Interviewer: The target is a single-stranded DNA-binding protein from Membranihabitans, possibly one domain of it: MKNVRNQVQIIGRLGRDVELKTTQGDKKLANMNVAVNRYYTNAIGQKVENTDWFRVVAWGKMAENMANILHKGDEVMIQGRLATRSYEDKNKILQYVTEIVAEQFLFITSPKQVVAS

The starting design is a 74-residue minibinder: SIREELLEIYESLAEKFENGEITAKDVWDAVFDVFENEKYYEYLPALKVYFVYVDDDEELLDALKGAVRWLEQQ

Folding the sequences together gives this model.
């Protein structure tokens, strides 16, 4: 078994279609945001829904596969590893971004269709 | 070591790219060779995210230099 210090699994829904980009070197990159809903009952008995958003990236064949299979609203399982990078924003301030680098995914289901009248 | 091997690769790419000795395509080919090599597995998540938002030569050079700085800290 590979190193277990950094392993992530989430199940959630795509907030938008997968953004598939091609680099200057003709390499494929997929960007997506996955919403993971949490449901709980608060201290006064009300049911609450909160959403956590995770940035997910994939490279190469994985990127192409994800873009071809997954669409906005689809439920997906993502397995991968966390990574953090830094960059300077337009104001020259150092920012940090943590993303999931996908190593596997599984399409689970599409959202229900609403029948129009 | 794996870290030193990667550091030598990325420092060389940054220097040659900055000096005009290799093209952006050459850089990307070399970077993807690293991404696809299992011996670098423990370093891949970090190395992969440094290249996510690269749209031009300046950003590609910045990504290479960022990867070098990260490797130096390991």
């Amino acid at each position: 078994m590979k190193n277990v210090r950094n392993q992530v699994q989430i199940i959630g829904r795509l907030g938008r279609d997968v953004e598939l980009k091609t680099t200057q070197g003709d390499k494929k990159l997929a960007n997506m945001n996955v919403a993971v809903n949490r449901y709980y009952t608060n201290a006064i008995g009300q049911k609450v829904e909160n959403t956590d958003w995770f940035r997910v990236v994939a490279w190469g064949k994985m990127a192409e596969n994800m873009a071809n299979i997954l669409h906005k609203g689809d439920e997906v399982m993502i397995q991968g590893r966390l990574a953090t990078r830094s960059y300077e924003d337009k104001n020259k301030i150092l920012q940090y971004v943590t993303e999931i680098v996908a190593e596997q995914f599984l399409f689970i289901t599409s959202p229900k269709q609403v029948v129009a009248s | 070591s794996i870290r030193e091997e990667l550091l030598e690769i990325y420092e060389s790419l940054a220097e040659k790219f900055e000096n005009g000795e290799i093209t952006a395509k050459d850089v990307w080919d070399a970077v993807f060779d690293v991404f696809e090599n299992e011996k670098y597995y423990e370093y891949l998540p970090a190395l992969k995210v440094y290249f996510v938002y690269v749209d031009d030569d300046e950003e590609l050079l910045d990504a290479l230099k960022g990867a070098v700085r990260w490797l130096e800290q390991q």

How does it sit?

Designer: Mainly with its second and third helices against the target's strands. Binder Trp28, Phe32, Phe35, Lys48 and Phe51 gather around target Trp59, while binder Asp29 and Asp55 form salt bridges with target Lys27 and Lys21. All structures and binding outcomes here are computed predictions, not measurements.

Interviewer: The first round changes glutamate 42 to tyrosine and valine 49 to arginine. Glu42 grazes target Arg81, and Val49 lies against target Ala83 and Arg85. Is predicted binding improved?

Designer: No, it is a large regression, with no reliable placement of the binder. An arginine beside target Arg85 could bring crowding and repulsion, but neither change is tested alone.

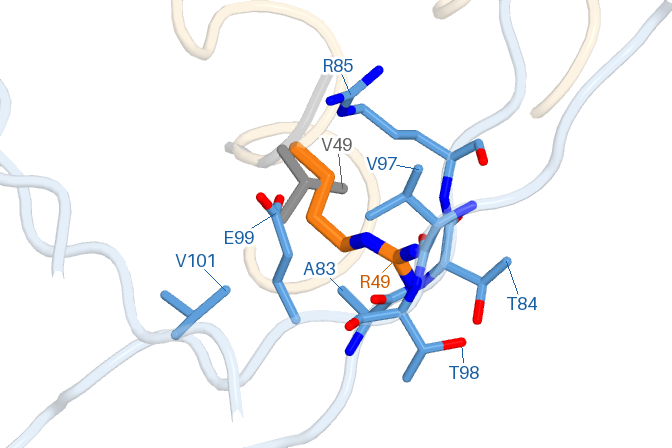
Valine 49 to arginine, overlaid on the earlier pose near target Ala83, Arg85 and Glu99, with the old side chain gray, the new orange and target residues blue. Each close-up shows one of several predicted models, with close polar atoms joined by dashes; the text follows the consensus of the predictions, so the two can differ.

Interviewer: Next are tyrosine 41 to aspartate and tyrosine 50 to arginine. Tyr41 touches target Lys2 and Arg81, and Tyr50 touches target Arg85. Is predicted strength sacrificed?

Designer: No, it improves, and this becomes the template. Asp41 keeps a backbone hydrogen bond to Arg81 and adds a salt bridge to it, while Arg50 makes no lasting contact. The charge pair may outweigh repulsion from nearby target Glu103, though either change could contribute.

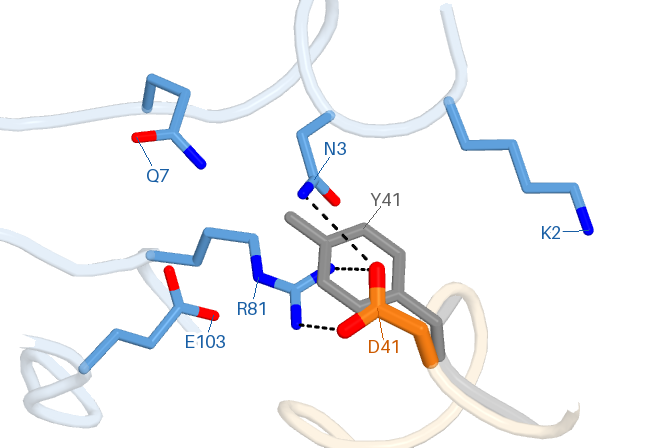
Tyrosine 41 to aspartate, near target Lys2, Arg81 and Glu103.

Interviewer: Take glutamate 42 to aspartate with leucine 44 to isoleucine. Glu42 brushes target Arg81, and Leu44 has no stable partner on the target. Do we lose predicted affinity?

Designer: Yes, it falls, so the template stays. Asp42 hydrogen-bonds to target Asn3, and Ile44 stays out of contact. That doesn't explain the loss, though both replacements generally suit helices less well.

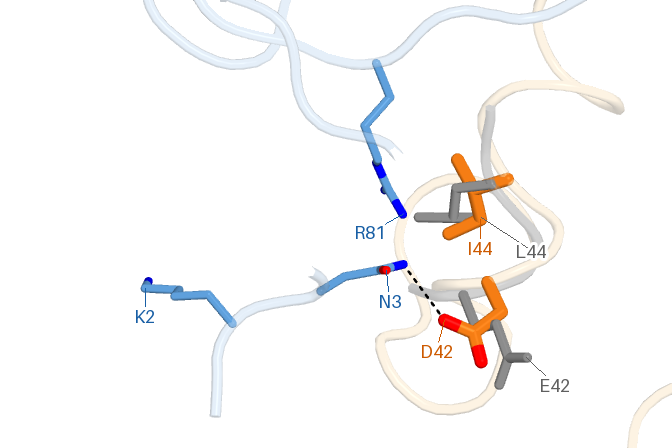
Glutamate 42 to aspartate and leucine 44 to isoleucine, with target Lys2, Asn3 and Arg81.

Interviewer: Alanine 24 rests against target Gln24. Is modelled binding worse or better with alanine 24 to arginine?

Designer: Much worse, and the pose becomes uncertain. There may be too little room for a long side chain beside that target loop.

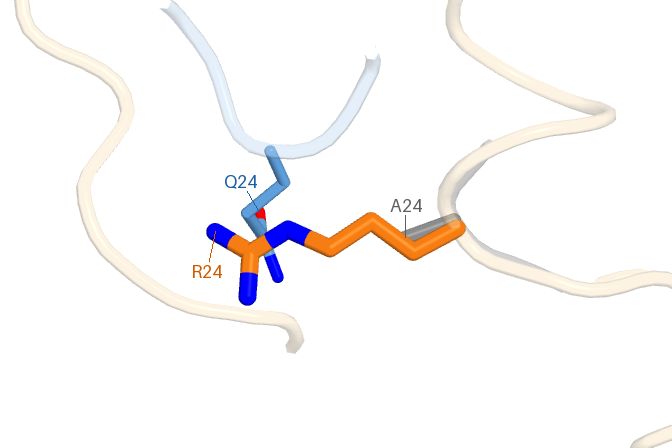
Alanine 24 to arginine, overlaid on the earlier pose beside target Gln24.

Interviewer: Aspartate 55 pairs with target Lys21. Is aspartate 55 to histidine predicted to bind worse than the template?

Designer: Yes, far worse, with no dependable pose. Histidine lacks the negative charge, so the lost salt bridge is a likely cause.

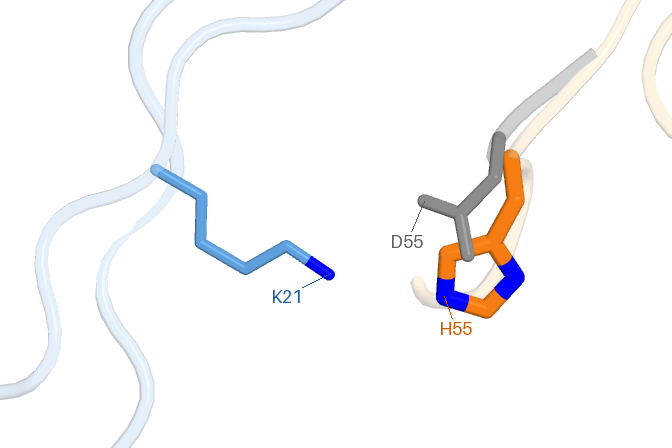
Aspartate 55 to histidine, overlaid on the earlier pose beside target Lys21.

Interviewer: Now aspartate 55 to phenylalanine replaces that same partner of Lys21, alongside leucine 60 to valine, where the leucine skims target Gln24. Is this a predicted improvement?

Designer: No, a severe regression, and the binder finds no settled position. Phenylalanine cannot form the salt bridge either, though Val60 may share the blame.

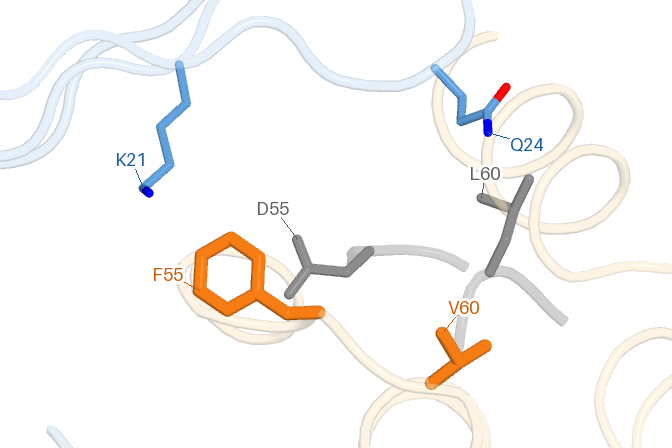
Aspartate 55 to phenylalanine and leucine 60 to valine, with target Lys21 and Gln24.

Interviewer: Consider isoleucine 9 to lysine with lysine 48 to tryptophan. Ile9 is off the interface. Lys48 lies against target Trp59 and Val101, with a backbone hydrogen bond to Trp59. Does this sacrifice computed strength?

Designer: Yes, heavily, leaving the placement unclear. Tryptophan could be too bulky, or Lys9 could unsettle the binder's fold. This round cannot separate them.

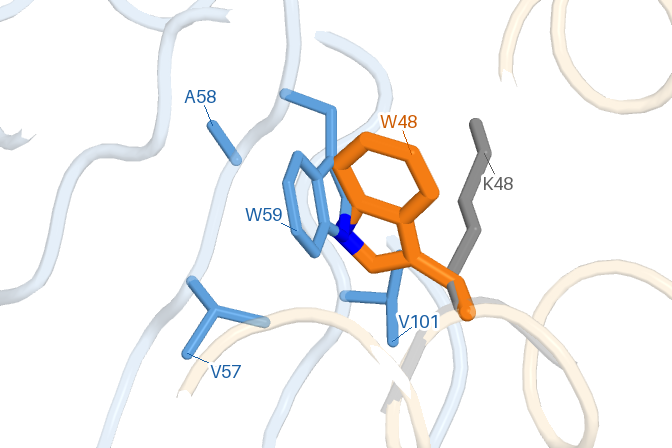
Lysine 48 to tryptophan, overlaid on the earlier pose near target Val57, Trp59 and Val101.

Interviewer: Phenylalanine 35 touches target Trp59, and leucine 60 just reaches target Gln24. With phenylalanine 35 to valine and leucine 60 to glycine, do we lose expected affinity?

Designer: Yes, it drops sharply, and no trustworthy pose emerges. Valine may fall short of Trp59, and glycine may loosen the binder's fourth helix.

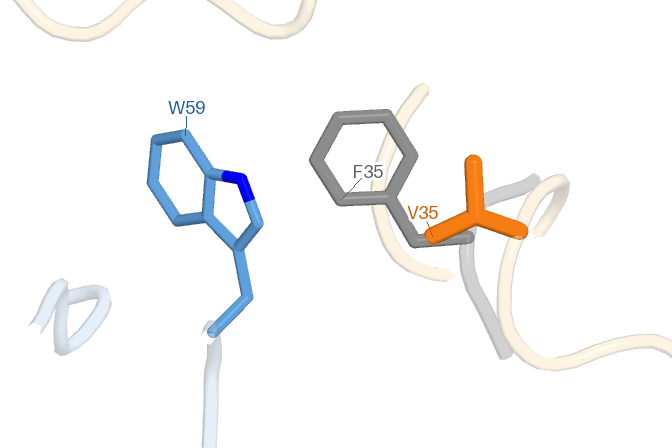
Phenylalanine 35 to valine, overlaid on the earlier pose beside target Trp59.

Interviewer: What about lysine 48 to tryptophan alone, at that contact with target Trp59 and Val101? Is predicted binding worse or better?

Designer: Far worse, again without a clear pose. So this change is damaging even without Lys9, perhaps because its double ring doesn't fit.

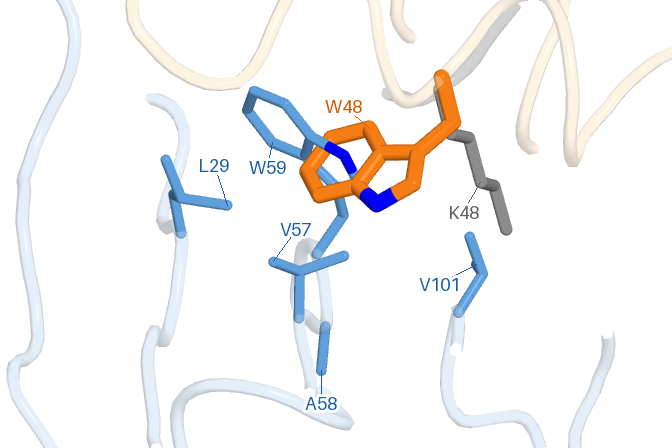
Lysine 48 to tryptophan, overlaid on the earlier pose among target Leu29, Val57, Trp59 and Val101.

Interviewer: Then come tryptophan 28 to tyrosine and phenylalanine 32 to aspartate. Trp28 spans target Thr23 to Gly25, Lys27 and Trp59, while Phe32 meets target Lys27, Trp59 and Gly60. Is the variant predicted to be worse than the template?

Designer: Yes, by a wide margin, and its position is unresolved. Shrinking one ring and swapping another for a charge probably weakens the nonpolar packing, but their shares are unknown.

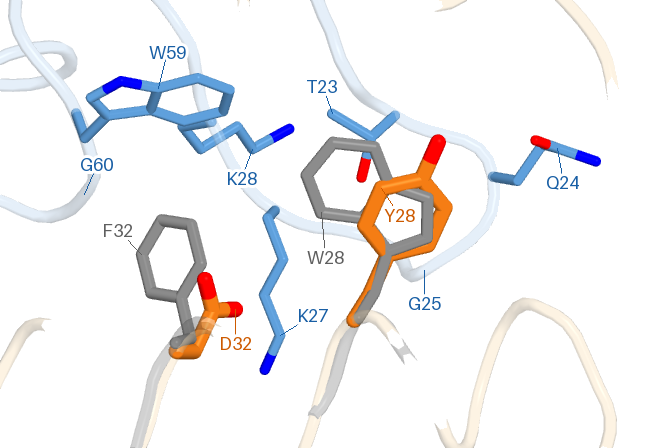
Tryptophan 28 to tyrosine and phenylalanine 32 to aspartate, overlaid on the earlier pose near target Gln24, Lys27 and Trp59.

Interviewer: Aspartate 29 bridges to target Lys27, and leucine 60 lightly touches target Gln24. Do aspartate 29 to arginine and leucine 60 to arginine improve modelled binding?

Designer: No, they set it far back, with no reliable docking. Arg29 would turn attraction to Lys27 into repulsion. Still, every variant replacing Leu60 has fared badly, so that change may matter too.

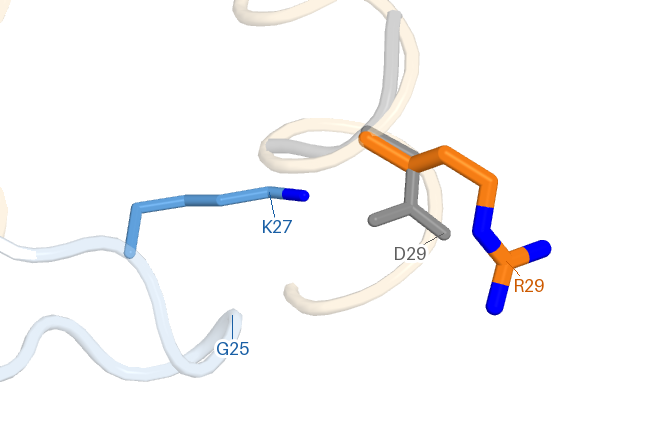
Aspartate 29 to arginine, overlaid on the earlier pose near target Gly25 and Lys27.

Interviewer: Back to the lysine against target Trp59 and Val101. Does lysine 48 to phenylalanine sacrifice predicted strength?

Designer: No, strength improves, making this the template. Phe48 loses the backbone hydrogen bond but touches target Leu29, Val57, Ala58, Trp59 and Val101. That greasy patch probably prefers a nonpolar side chain, provided it is smaller than tryptophan.

Contacts shift elsewhere too. Binder Lys25 reaches target Gln24 and Gly25, and binder Trp28 hydrogen-bonds to Gln24 while leaving Gly25, Lys27 and Trp59.

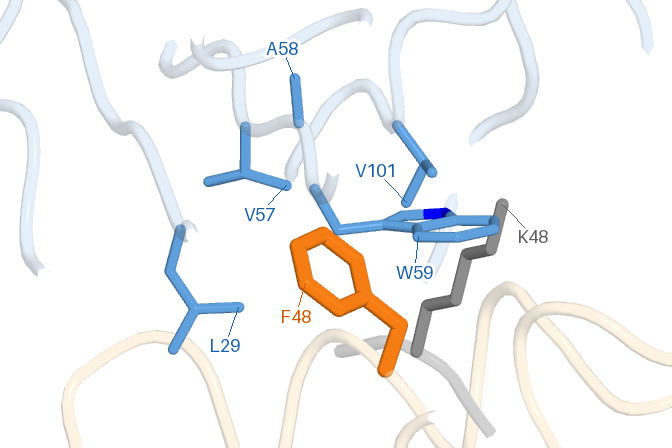
Lysine 48 to phenylalanine, among target Leu29, Val57, Ala58, Trp59 and Val101.

Interviewer: Suppose that residue on the patch changes again, phenylalanine 48 to leucine, along with aspartate 62 to serine, which is off the interface. Do we lose computed affinity?

Designer: No, we gain it, and both changes enter the template. Leu48 touches only target Trp59 and Val101, Ser62 has no lasting contact, and binder Val49 now reaches target Glu99. The contacts don't readily explain the gain. Leucine may fit more comfortably, but serine could contribute indirectly.

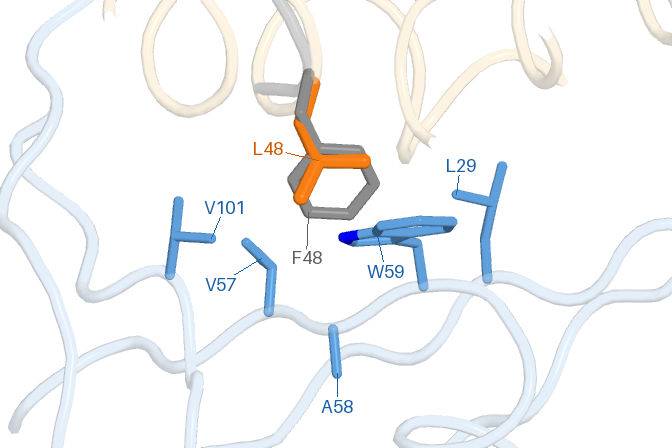
Phenylalanine 48 to leucine, near target Val57, Trp59 and Val101.

Interviewer: Valine 49 sits against target Ala83, Arg85 and Glu99, while alanine 67 makes no regular target contact. Is predicted binding worse or better with valine 49 to threonine and alanine 67 to valine?

Designer: Neither. It is about the same, so the template stands. Thr49 keeps the Ala83 and Arg85 contacts and adds hydrogen bonds to Arg85 and Glu99, while Val67 remains out of contact. Threonine has nearly valine's shape, and its new bonds may only repay the cost of shedding water.

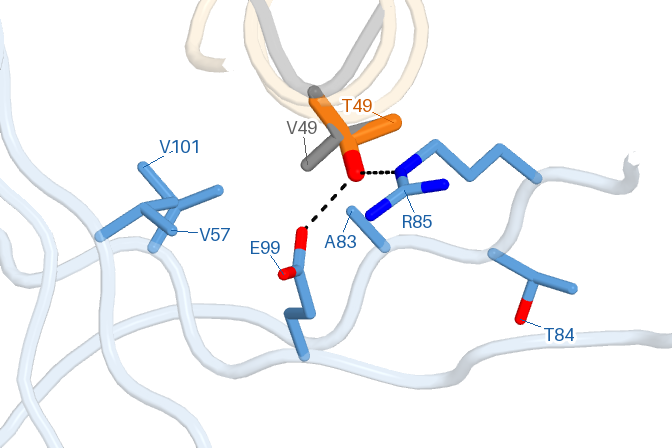
Valine 49 to threonine, near target Ala83, Arg85 and Glu99.

Interviewer: Take phenylalanine 51 to leucine with aspartate 55 to glutamine. Phe51 now just grazes target Leu29, and Asp55 still pairs with target Lys21. Is expected binding worse than the template's?

Designer: Yes, much worse, with no firm placement. Glutamine is polar but uncharged, which fits the idea that Lys21 needs an acid. Leu51 could also hurt.

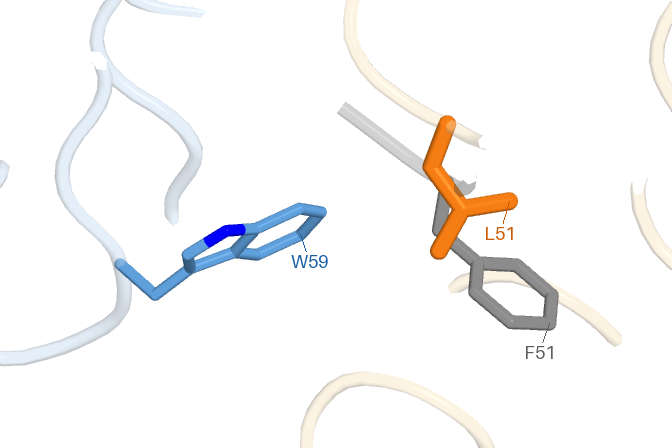
Phenylalanine 51 to leucine, with target Trp59.

Interviewer: Alanine 24 contacts target Gln24, and valine 49 contacts target Ala83, Arg85 and Glu99. Do alanine 24 to proline and valine 49 to glutamine give a predicted improvement?

Designer: No, a large regression, and the pose is in doubt. Proline may distort the helix, and glutamine may be too long where valine and threonine fit. Either could be responsible.

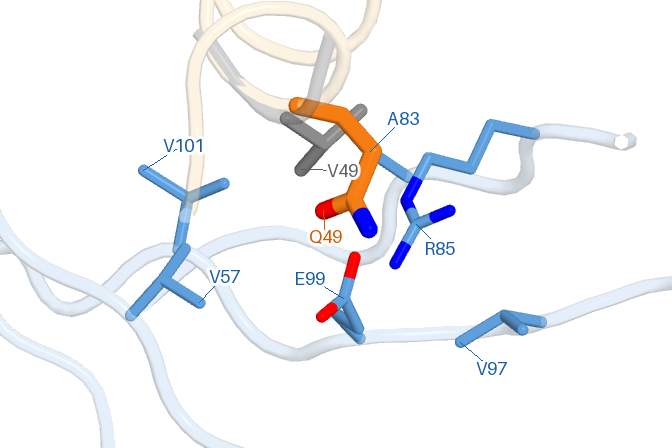
Valine 49 to glutamine, overlaid on the earlier pose near target Ala83, Arg85 and Glu99.

Interviewer: Which design comes out best overall?

Designer: The one carrying Asp41, Leu48, Arg50 and Ser62. It has a confidently modelled interface and is predicted to bind far better than the start: SIREELLEIYESLAEKFENGEITAKDVWDAVFDVFENEKYDEYLPALLVRFVYVDDDEELLSALKGAVRWLEQQ

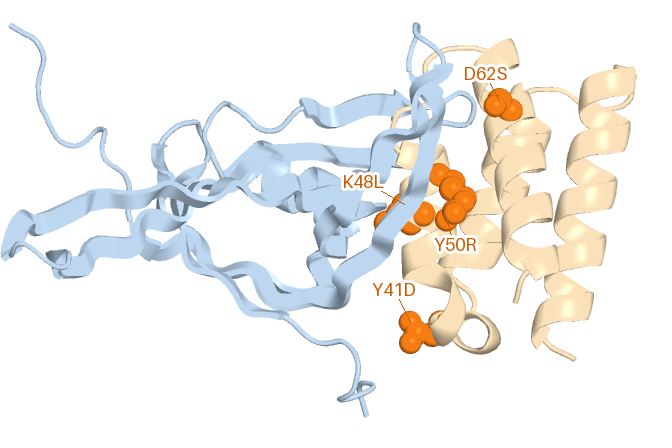
The final complex, with the target pale blue, the binder pale orange and side chains that differ from the start as orange spheres.

Interviewer: So what does this target want from a binder?

Designer: The predictions favor nonpolar cover for target Trp59, Leu29, Val57 and Val101. In the best design, that comes from binder Trp28, Phe32, Phe35, Leu44, Leu48 and Val52. Position 48 does well with leucine or phenylalanine, and badly with tryptophan.

Around that patch, they favor acids at binder positions 55, 29 and 41, facing target Lys21, Lys27 and Arg81. They also favor alanine at binder position 24 and a compact valine or threonine at 49.

Avoid long side chains at those two positions, removing or reversing the acids, and trimming the aromatics at 28, 32 and 35. Only positions 24, 48 and 55 have changes tested alone, so the remaining preferences are less certain.